# Reading the replacements in a minibinder for ribosomal protein bL9

The starting design is a 70-residue minibinder, and the replacements that follow fall almost entirely in its first two helices. It has no settled way of sitting on its target, the large ribosomal subunit protein bL9 from the Parcubacteria group, so none of its residues begins with a dependable contact.

Target sequence: MQVILLKDVDKVGKKFEVKEVKDGYARNFLFPQGLAKQATKEAITWLETQKEIEEKKAEESLKKIQDVASAVDDQEVVIQVQVGGEDQLFESVTSQKISDKLKELGFDIKKSQIELSQPIKETGEFPVKIKFEHNLEAEIKVIVSKTETA

Starting design: SPSEREKRKEFRQLLRNALDLKGSELIYEKLMESYMEGDLEAFVRYLEEKGDEGSKKLAEQVKEFIKKFQ

Here is the predicted structure of the unmutated complex.
């Protein structure tokens, strides 16, 4: 019989595929476990609607990621640090500190998204890449400056 | 750099434009892959072979991008 897969099933197919399977396999394994349903004319119409819903969800998710990347791109992130003799930092600037500062600015960026091979150990301006899903990238400018007397 | 910043901005616009096409997820991923591999000309050929108005419009935009940022 023809069945619509409701989930990925090893050695059978992917979610939302229509597959020919043995009747006993469908009735005794696939249907009871919610892995498939019979591919009636009504079920095929339902499937087309579900595919459109899933495609729209994927498009909306991708647009949201792009909006975040566009909003954070070129953002200047000022981090003030204390310095010791010869302008060495008492504390280095880590991905976590950059992530925390971005969150203060309204950007929910995880430290794992921040491409920083080692903590920043000096004052200056540093371009820092932020990675998103689907290989999307943005770049921010991290400005590390010494704390003024206050 | 300023030129790299403009390149990223314009490439993200191409990615947005790809999302307006039929089959947009595949087109988006092919555009991204071709950019990362440095072969946007292959992507232009792919779009021209599809032949619909949307794909042809995007192909023109990608050609302009290539010319601007060579």
């Amino acid at each position: 019989m023809q069945v619509i897969l409701l989930k990925d099933v090893d050695k059978v197919g992917k979610k939302f595929e229509v597959k020919e399977v043995k009747d006993g396999y469908a009735r005794n394994f696939l249907f009871p476990q919610g892995l498939a349903k019979q591919a009636t004319k009504e079920a095929i119409t339902w499937l087309e609607t579900q595919k459109e819903i899933e495609e729209k969800k994927a498009e909306e998710s991708l647009k949201k990621i792009q909006d975040v990347a566009s909003a954070v791109d070129d953002q200047e992130v000022v981090i003030q640090v204390q310095v010791g003799g010869e302008d060495q930092l008492f504390e280095s600037v880590t991905s976590q500190k950059i992530s925390d500062k971005l969150k203060e600015l309204g950007f929910d960026i995880k430290k794992s998204q921040i491409e920083l091979s080692q903590p920043i150990k000096e004052t200056g301006e540093f371009p820092v890449k932020i990675k998103f899903e689907h290989n999307l990238e943005a770049e921010i400018k991290v400005i590390v400056s010494k704390t003024e007397t206050a | 750099s300023p030129s790299e910043r403009e390149k990223r901005k314009e490439f993200r616009q191409l990615l947005r434009n790809a999302l307006d096409l039929k089959g947009s997820e595949l087109i988006y991923e092919k555009l991204m892959e071709s950019y990362m591999e440095g072969d946007l000309e292959a992507f232009v050929r792919y779009l021209e072979e599809k032949g619909d108005e949307g794909s042809k419009k995007l192909a023109e935009q990608v050609k302009e991008f290539i010319k601007k940022f060579q």

Every structure and every change in binding here comes from computation, not from measurement. Each mutant is built on and compared with the template, meaning the best design so far.

## 1. M36D

Binder Met36, in helix 2, has no established partner and becomes aspartate. If M36D is tested, it should come out behind the template.

The mutant finds no reliable position either, so contacts cannot explain the loss. Aspartate is short, charged and a poor helix former, any of which might matter.

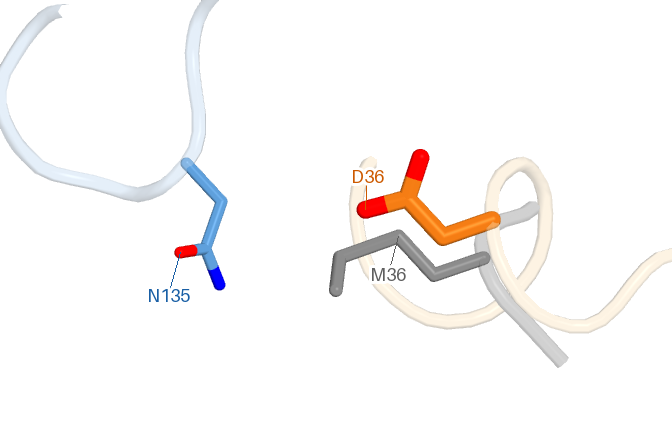
M36D is shown near target Asn135, with the old side chain gray, the new one orange and target residues blue. Dashes in these pictures mark polar contacts in a single prediction; the description keeps to bonds found in a majority of the models.

## 2. Y28R

Binder Tyr28, also in helix 2 and without a known contact, trades its aromatic ring for arginine. Predicted binding deteriorates relative to the template.

The placement stays uncertain. One possible reading is that this position suits a largely nonpolar side chain better than a flexible, charged one.

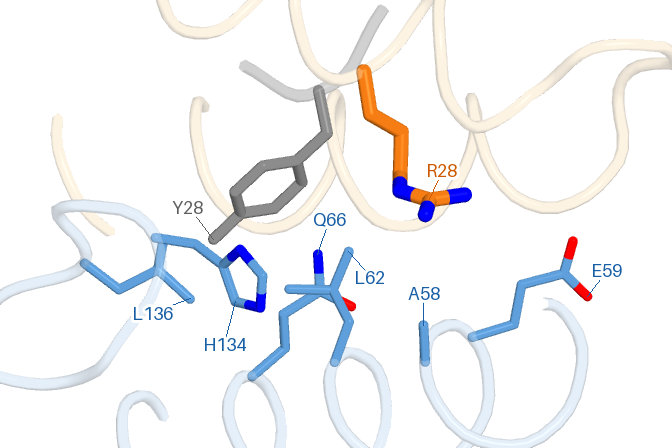
Y28R is shown with target Ala58, Glu59, Leu62, Gln66, His134 and Leu136.

## 3. R12N

In helix 1, binder Arg12 has no defined partner and gives way to the smaller, uncharged asparagine. The predicted verdict is neutral for binding.

No clear pose emerges, and the template stays. The tie suggests that this arginine's length and charge bring little net benefit to the starting design.

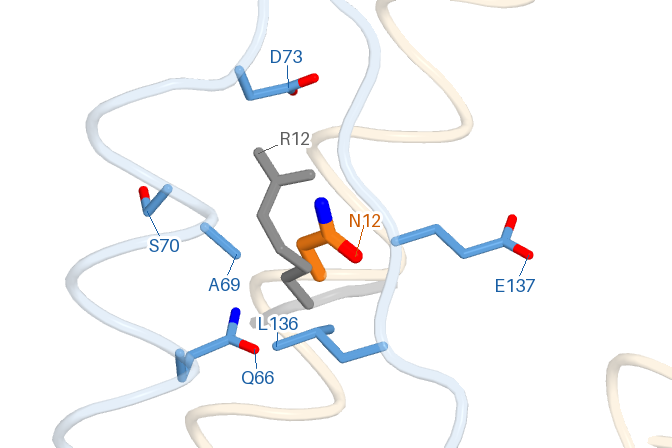
R12N is shown with target Gln66, Ala69, Ser70, Asp73, Leu136 and Glu137.

## 4. R16K

Binder Arg16, one turn along helix 1, likewise lacks an assigned contact. With R16K, the modelled complex seems more loosely bound.

The mutant is still not reliably placed. Lysine keeps the positive charge, so the loss may reflect arginine's longer reach or its flat guanidinium group, which can donate hydrogen bonds in several directions.

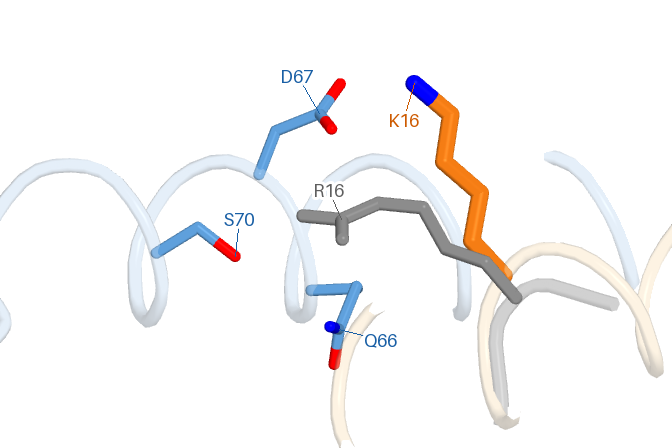
R16K is shown with target Gln66, Asp67 and Ser70.

## 5. S1H, R12K and L15M

This mutant changes binder Ser1, in the opening loop, along with Arg12 and Leu15 in helix 1. None has a known partner. If the combination is tested, it should fall behind the template.

There is no trustworthy pose to inspect. The helix 1 replacements are chemically conservative, but neither they nor the histidine can be singled out as the cause.

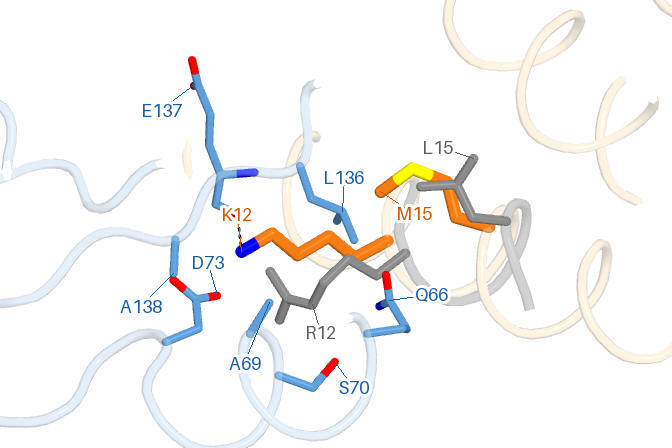
R12K and L15M are shown with target Gln66, Ala69, Ser70, Asp73 and Leu136 through Ala138.

## 6. Y28I, M32T and M36Q

Binder Tyr28, Met32 and Met36 line one face of helix 2, without settled contacts, and all are replaced together. Predicted binding holds steady, so the template is kept.

This time a pose does appear. Binder Ile28 rests against target Leu62, Thr32 lies against target His134 and Asn135, and Gln36 packs against and hydrogen-bonds to that same asparagine. The pairings make chemical sense, nonpolar with nonpolar and amide with amide, yet a better-defined pose need not mean stronger predicted binding.

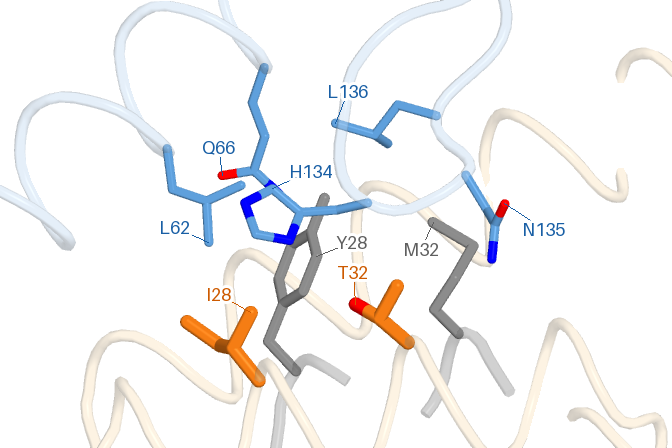
M32T and Y28I are shown with target Leu62, Gln66, His134, Asn135 and Leu136.

## 7. R8H

Binder Arg8, in helix 1 with no established contact, becomes histidine. The computed verdict is destabilizing for binding.

The mutant has no dependable placement, leaving only a chemical guess. Histidine is shorter and mostly uncharged at neutral pH, so it would be a weaker partner for acidic groups on the target.

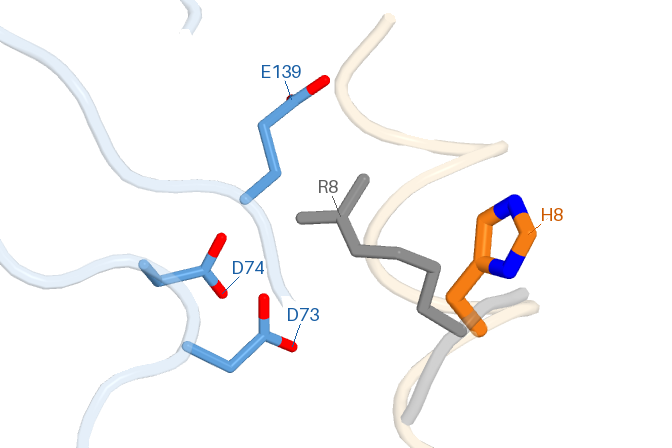
R8H is shown with target Asp73, Asp74 and Glu139.

## 8. L19K, S24D and M36F

Binder Leu19 in helix 1 and Ser24 and Met36 in helix 2, all without defined partners, become lysine, aspartate and phenylalanine. With these replacements, the modelled complex seems just as tightly bound as the template.

Binder Lys19 meets target Gly106 and forms a salt bridge with target Asp108. Binder Phe36 lies on target Asp67, Ser70 and Ala71, while binder Asp24 makes no lasting contact. Position 36 thus faces a different patch than in mutant 6, suggesting another orientation with no predicted advantage. The template stays.

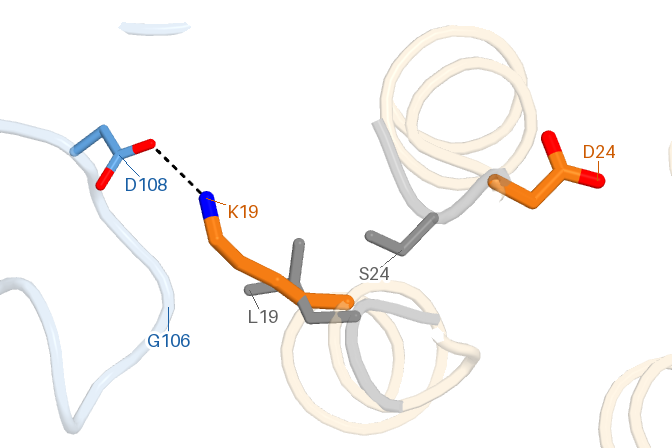
L19K and S24D are shown with target Gly106 and Asp108, with the old binder laid onto the new pose.

## 9. R16Q

Binder Arg16, still without an assigned partner in the template, now becomes glutamine. If R16Q is tested, it should trail the template.

No firm pose results. Lysine retains charge and glutamine retains hydrogen-bonding ability, yet both lose ground, which suggests that the position benefits from arginine's particular combination of the two.

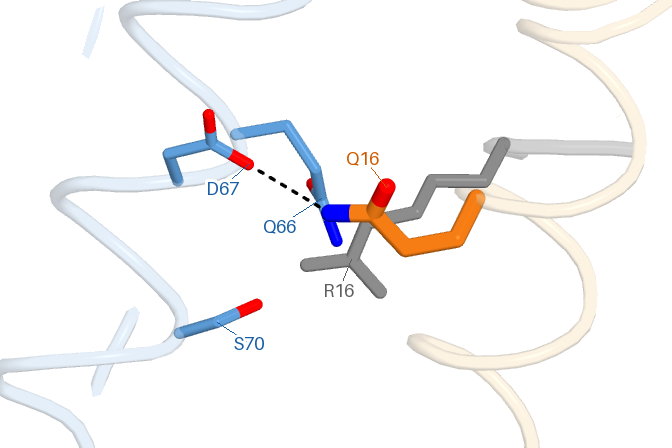
R16Q is shown with target Gln66, Asp67 and Ser70.

## 10. Y28F

Binder Tyr28, with no reliable contact, loses only its hydroxyl group. Binding is expected to hold steady, and the template is unchanged.

The pose remains unresolved, but the hydroxyl appears dispensable. Phenylalanine is tolerated here, as isoleucine is in mutant 6, while arginine is not. That pattern fits a preference for nonpolar bulk.

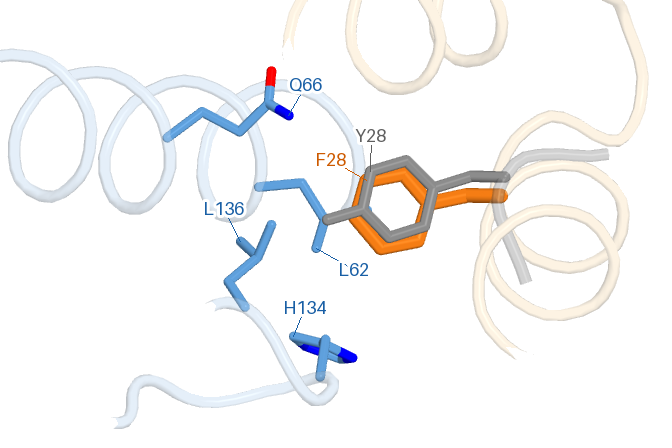
Y28F is shown with target Leu62, Gln66, His134 and Leu136.

## 11. R12I, R16N and M32L

Binder Arg12 and Arg16 in helix 1 and Met32 in helix 2, none with a settled contact, are replaced together. The predicted verdict is that the set destabilizes binding.

The mutant cannot be placed with confidence. Losing Arg16 is a plausible contributor, given mutants 4 and 9, but the effects of Ile12 and Leu32 cannot be separated from it.

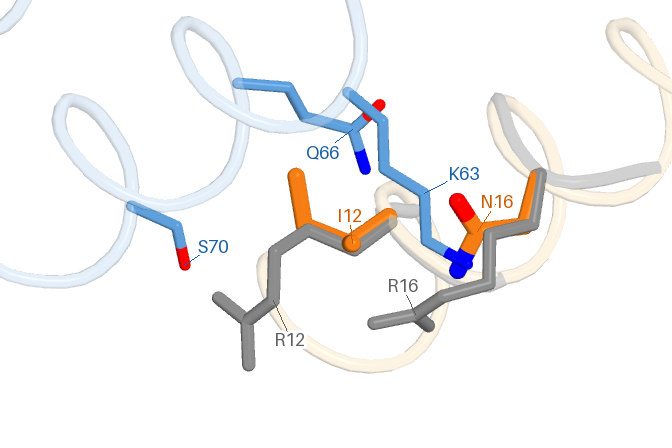
R12I and R16N are shown with target Lys63, Gln66 and Ser70, with the old binder laid onto the new pose.

## 12. R5H, R12D and M36L

This mutant changes binder Arg5 and Arg12 in helix 1 and Met36 in helix 2, again with no known contacts to start from. The modelled complex seems more loosely bound than the template.

No convincing pose explains why. Helix 1 loses positive charge and gains an acid, which could be unwelcome near acidic target residues, though no individual replacement can be blamed.

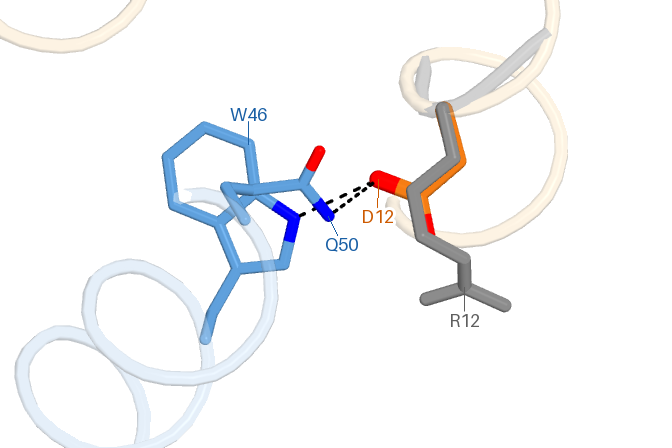
R12D is shown with target Trp46 and Gln50, with the old binder laid onto the new pose.

## 13. R8E

Binder Arg8, which has no confirmed partner, has its charge reversed. If R8E is tested, it should finish behind the template.

The placement is again uncertain. Both histidine and glutamate fare worse than arginine here, consistent with a need for a long, positive side chain.

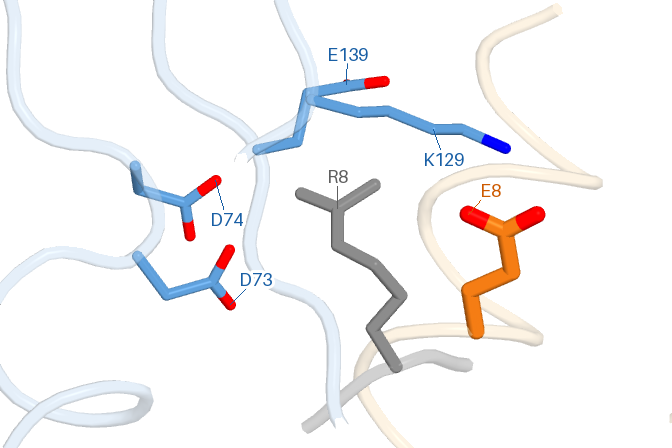
R8E is shown with target Asp73, Asp74, Lys129 and Glu139.

## 14. S24G

Binder Ser24, early in helix 2 and without a defined contact, gives up its side chain. Predicted binding improves over the template, and S24G is carried forward.

The binder now takes a definite position, with the backbone of its Gly24 hydrogen-bonded to target Glu59. Glycine may let this end of the helix approach the target more closely, or ease a local backbone conformation that serine disfavors.

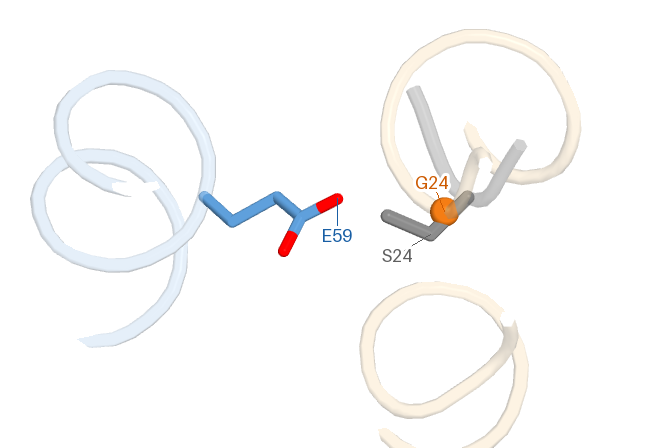
S24G is shown with target Glu59.

## 15. G24R

Binder Gly24, whose backbone bonds to target Glu59 in the new template, becomes arginine. The computed verdict is destabilizing for binding, so glycine stays.

The well-defined pose disappears. A positive side chain might seem a natural partner for glutamate, but room or backbone freedom probably matters more here. That also fits the lack of a predicted gain from the Asp24 combination in mutant 8.

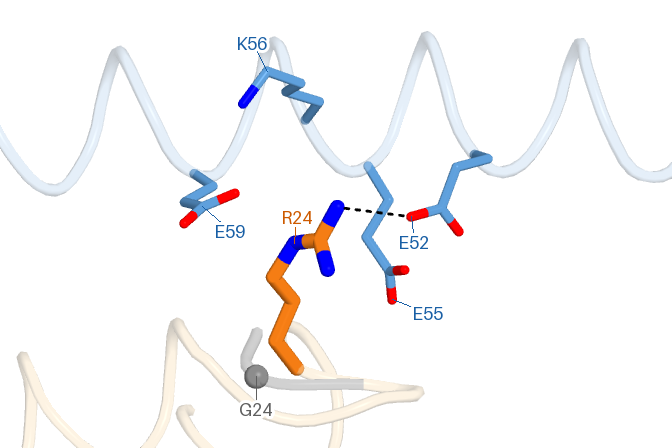
G24R is shown with target Glu52, Glu55, Lys56 and Glu59.

## 16. R12F, Y28F and E29I

In the template, binder Arg12 in helix 1 lies against target Ser70, Asp73 and Leu136, with a salt bridge to the aspartate. In helix 2, binder Tyr28 contacts target Leu62 and His134 and hydrogen-bonds to the histidine's backbone, while binder Glu29 only grazes His134. With R12F, Y28F and E29I, the modelled complex seems far more tightly bound, and this mutant becomes the template.

Binder Phe12 spreads across target Ala69, Ser70, Asp73, Leu136 and Ala138, and makes a backbone hydrogen bond with target Gln66. Binder Phe28 sits against target Leu62, Gln66 and His134, and binder Ile29 packs against that histidine.

Elsewhere, binder Arg8 gains contact with target Asp73, and binder Glu25 with target Leu62. Binder Arg16 leaves target Lys63, and binder Met32 leaves target Asn135.

Burying more nonpolar surface probably outweighs the lost polar bonds, though the credit belongs to the set. Y28F alone is neutral in mutant 10, but on a different template. Ile12 brings no predicted gain in mutant 11's combination, so greasiness at position 12 is no guarantee.

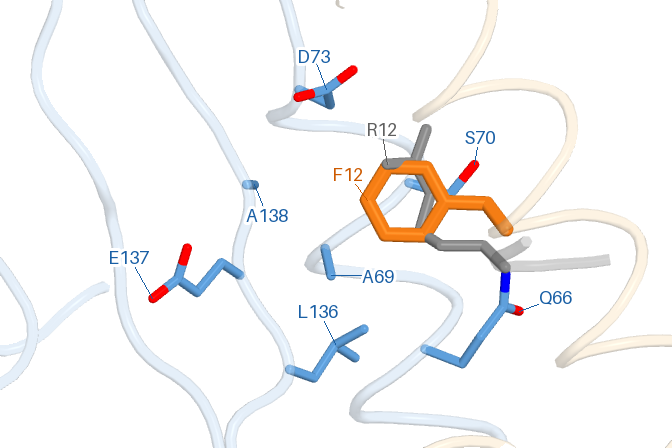
R12F is shown with target Gln66, Ala69, Ser70, Asp73 and Leu136 through Ala138.

## 17. E25R

Binder Glu25, in helix 2, rests against target Ala58 and Leu62 and is replaced by arginine. If E25R is tested, it should come out ahead of the template, so it is kept.

Binder Arg25 preserves that packing and adds a salt bridge to target Glu55. Binder Leu19 also gains contact with target Gln66. The salt bridge from binder Asp20 to target Lys63 is lost, as is the backbone bond from binder Gly24 to target Glu59. The likely benefit is a better charge match with this acidic stretch of target helix, enough to offset those losses.

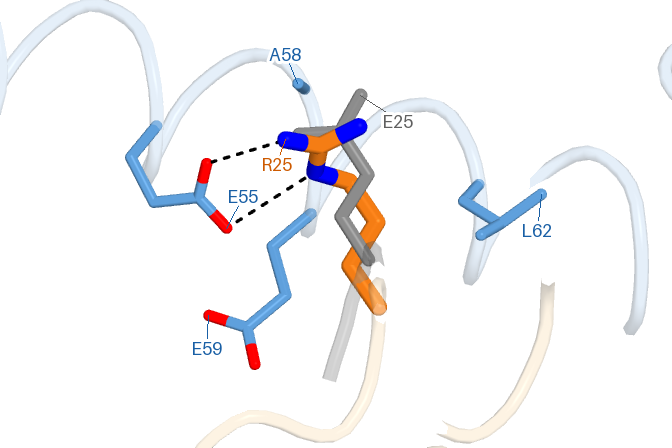
E25R is shown with target Glu55, Ala58, Glu59 and Leu62.

## What this target wants from a binder

The best design carries R12F, S24G, E25R, Y28F and E29I. It is predicted to bind far better than the start, through a confidently modelled interface.

Final design: SPSEREKRKEFFQLLRNALDLKGGRLIFIKLMESYMEGDLEAFVRYLEEKGDEGSKKLAEQVKEFIKKFQ

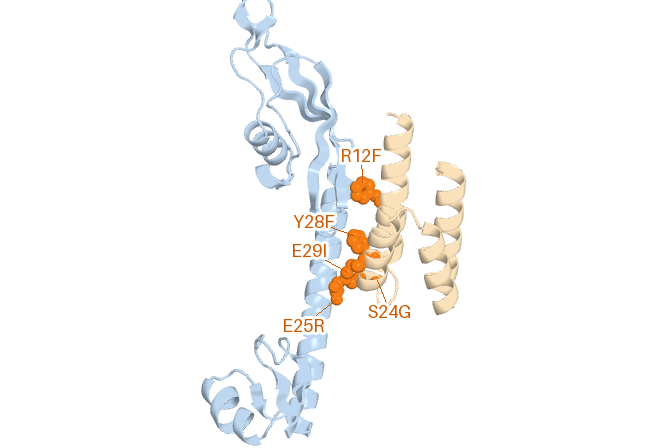
The whole final complex is shown with the target pale blue, the binder pale orange and the side chains that differ from the start as orange spheres.

The predictions favor a nonpolar center that spans the target's helix and its neighboring loop and strand. Binder Phe12 covers the patch around target Ala69, Leu136 and Ala138. Binder Leu19 and Phe28 share target Leu62 and Gln66, with Leu19 also reaching target Lys63. Binder Ile29, Met32 and Met36 lie against target His134, Leu136 and Asn135, respectively.

Around that center, they favor long, positive side chains facing the target's acids. Binder Arg5 and Lys9 form salt bridges with target Asp74, binder Arg8 with target Asp73 and Glu139, binder Arg16 with target Asp67, and binder Arg25 with target Glu55. In hindsight, these pairings offer a reason for the losses at positions 8 and 16, whereas positions 5 and 9 are never changed alone.

Glycine is the favored residue at binder position 24, although its bond to the target does not persist. The predictions argue against giving up Arg8 or Arg16, even for lysine at 16, and against arginine at 24 or 28 and aspartate at 36. Whether any of these designs really binds remains a question for experiment.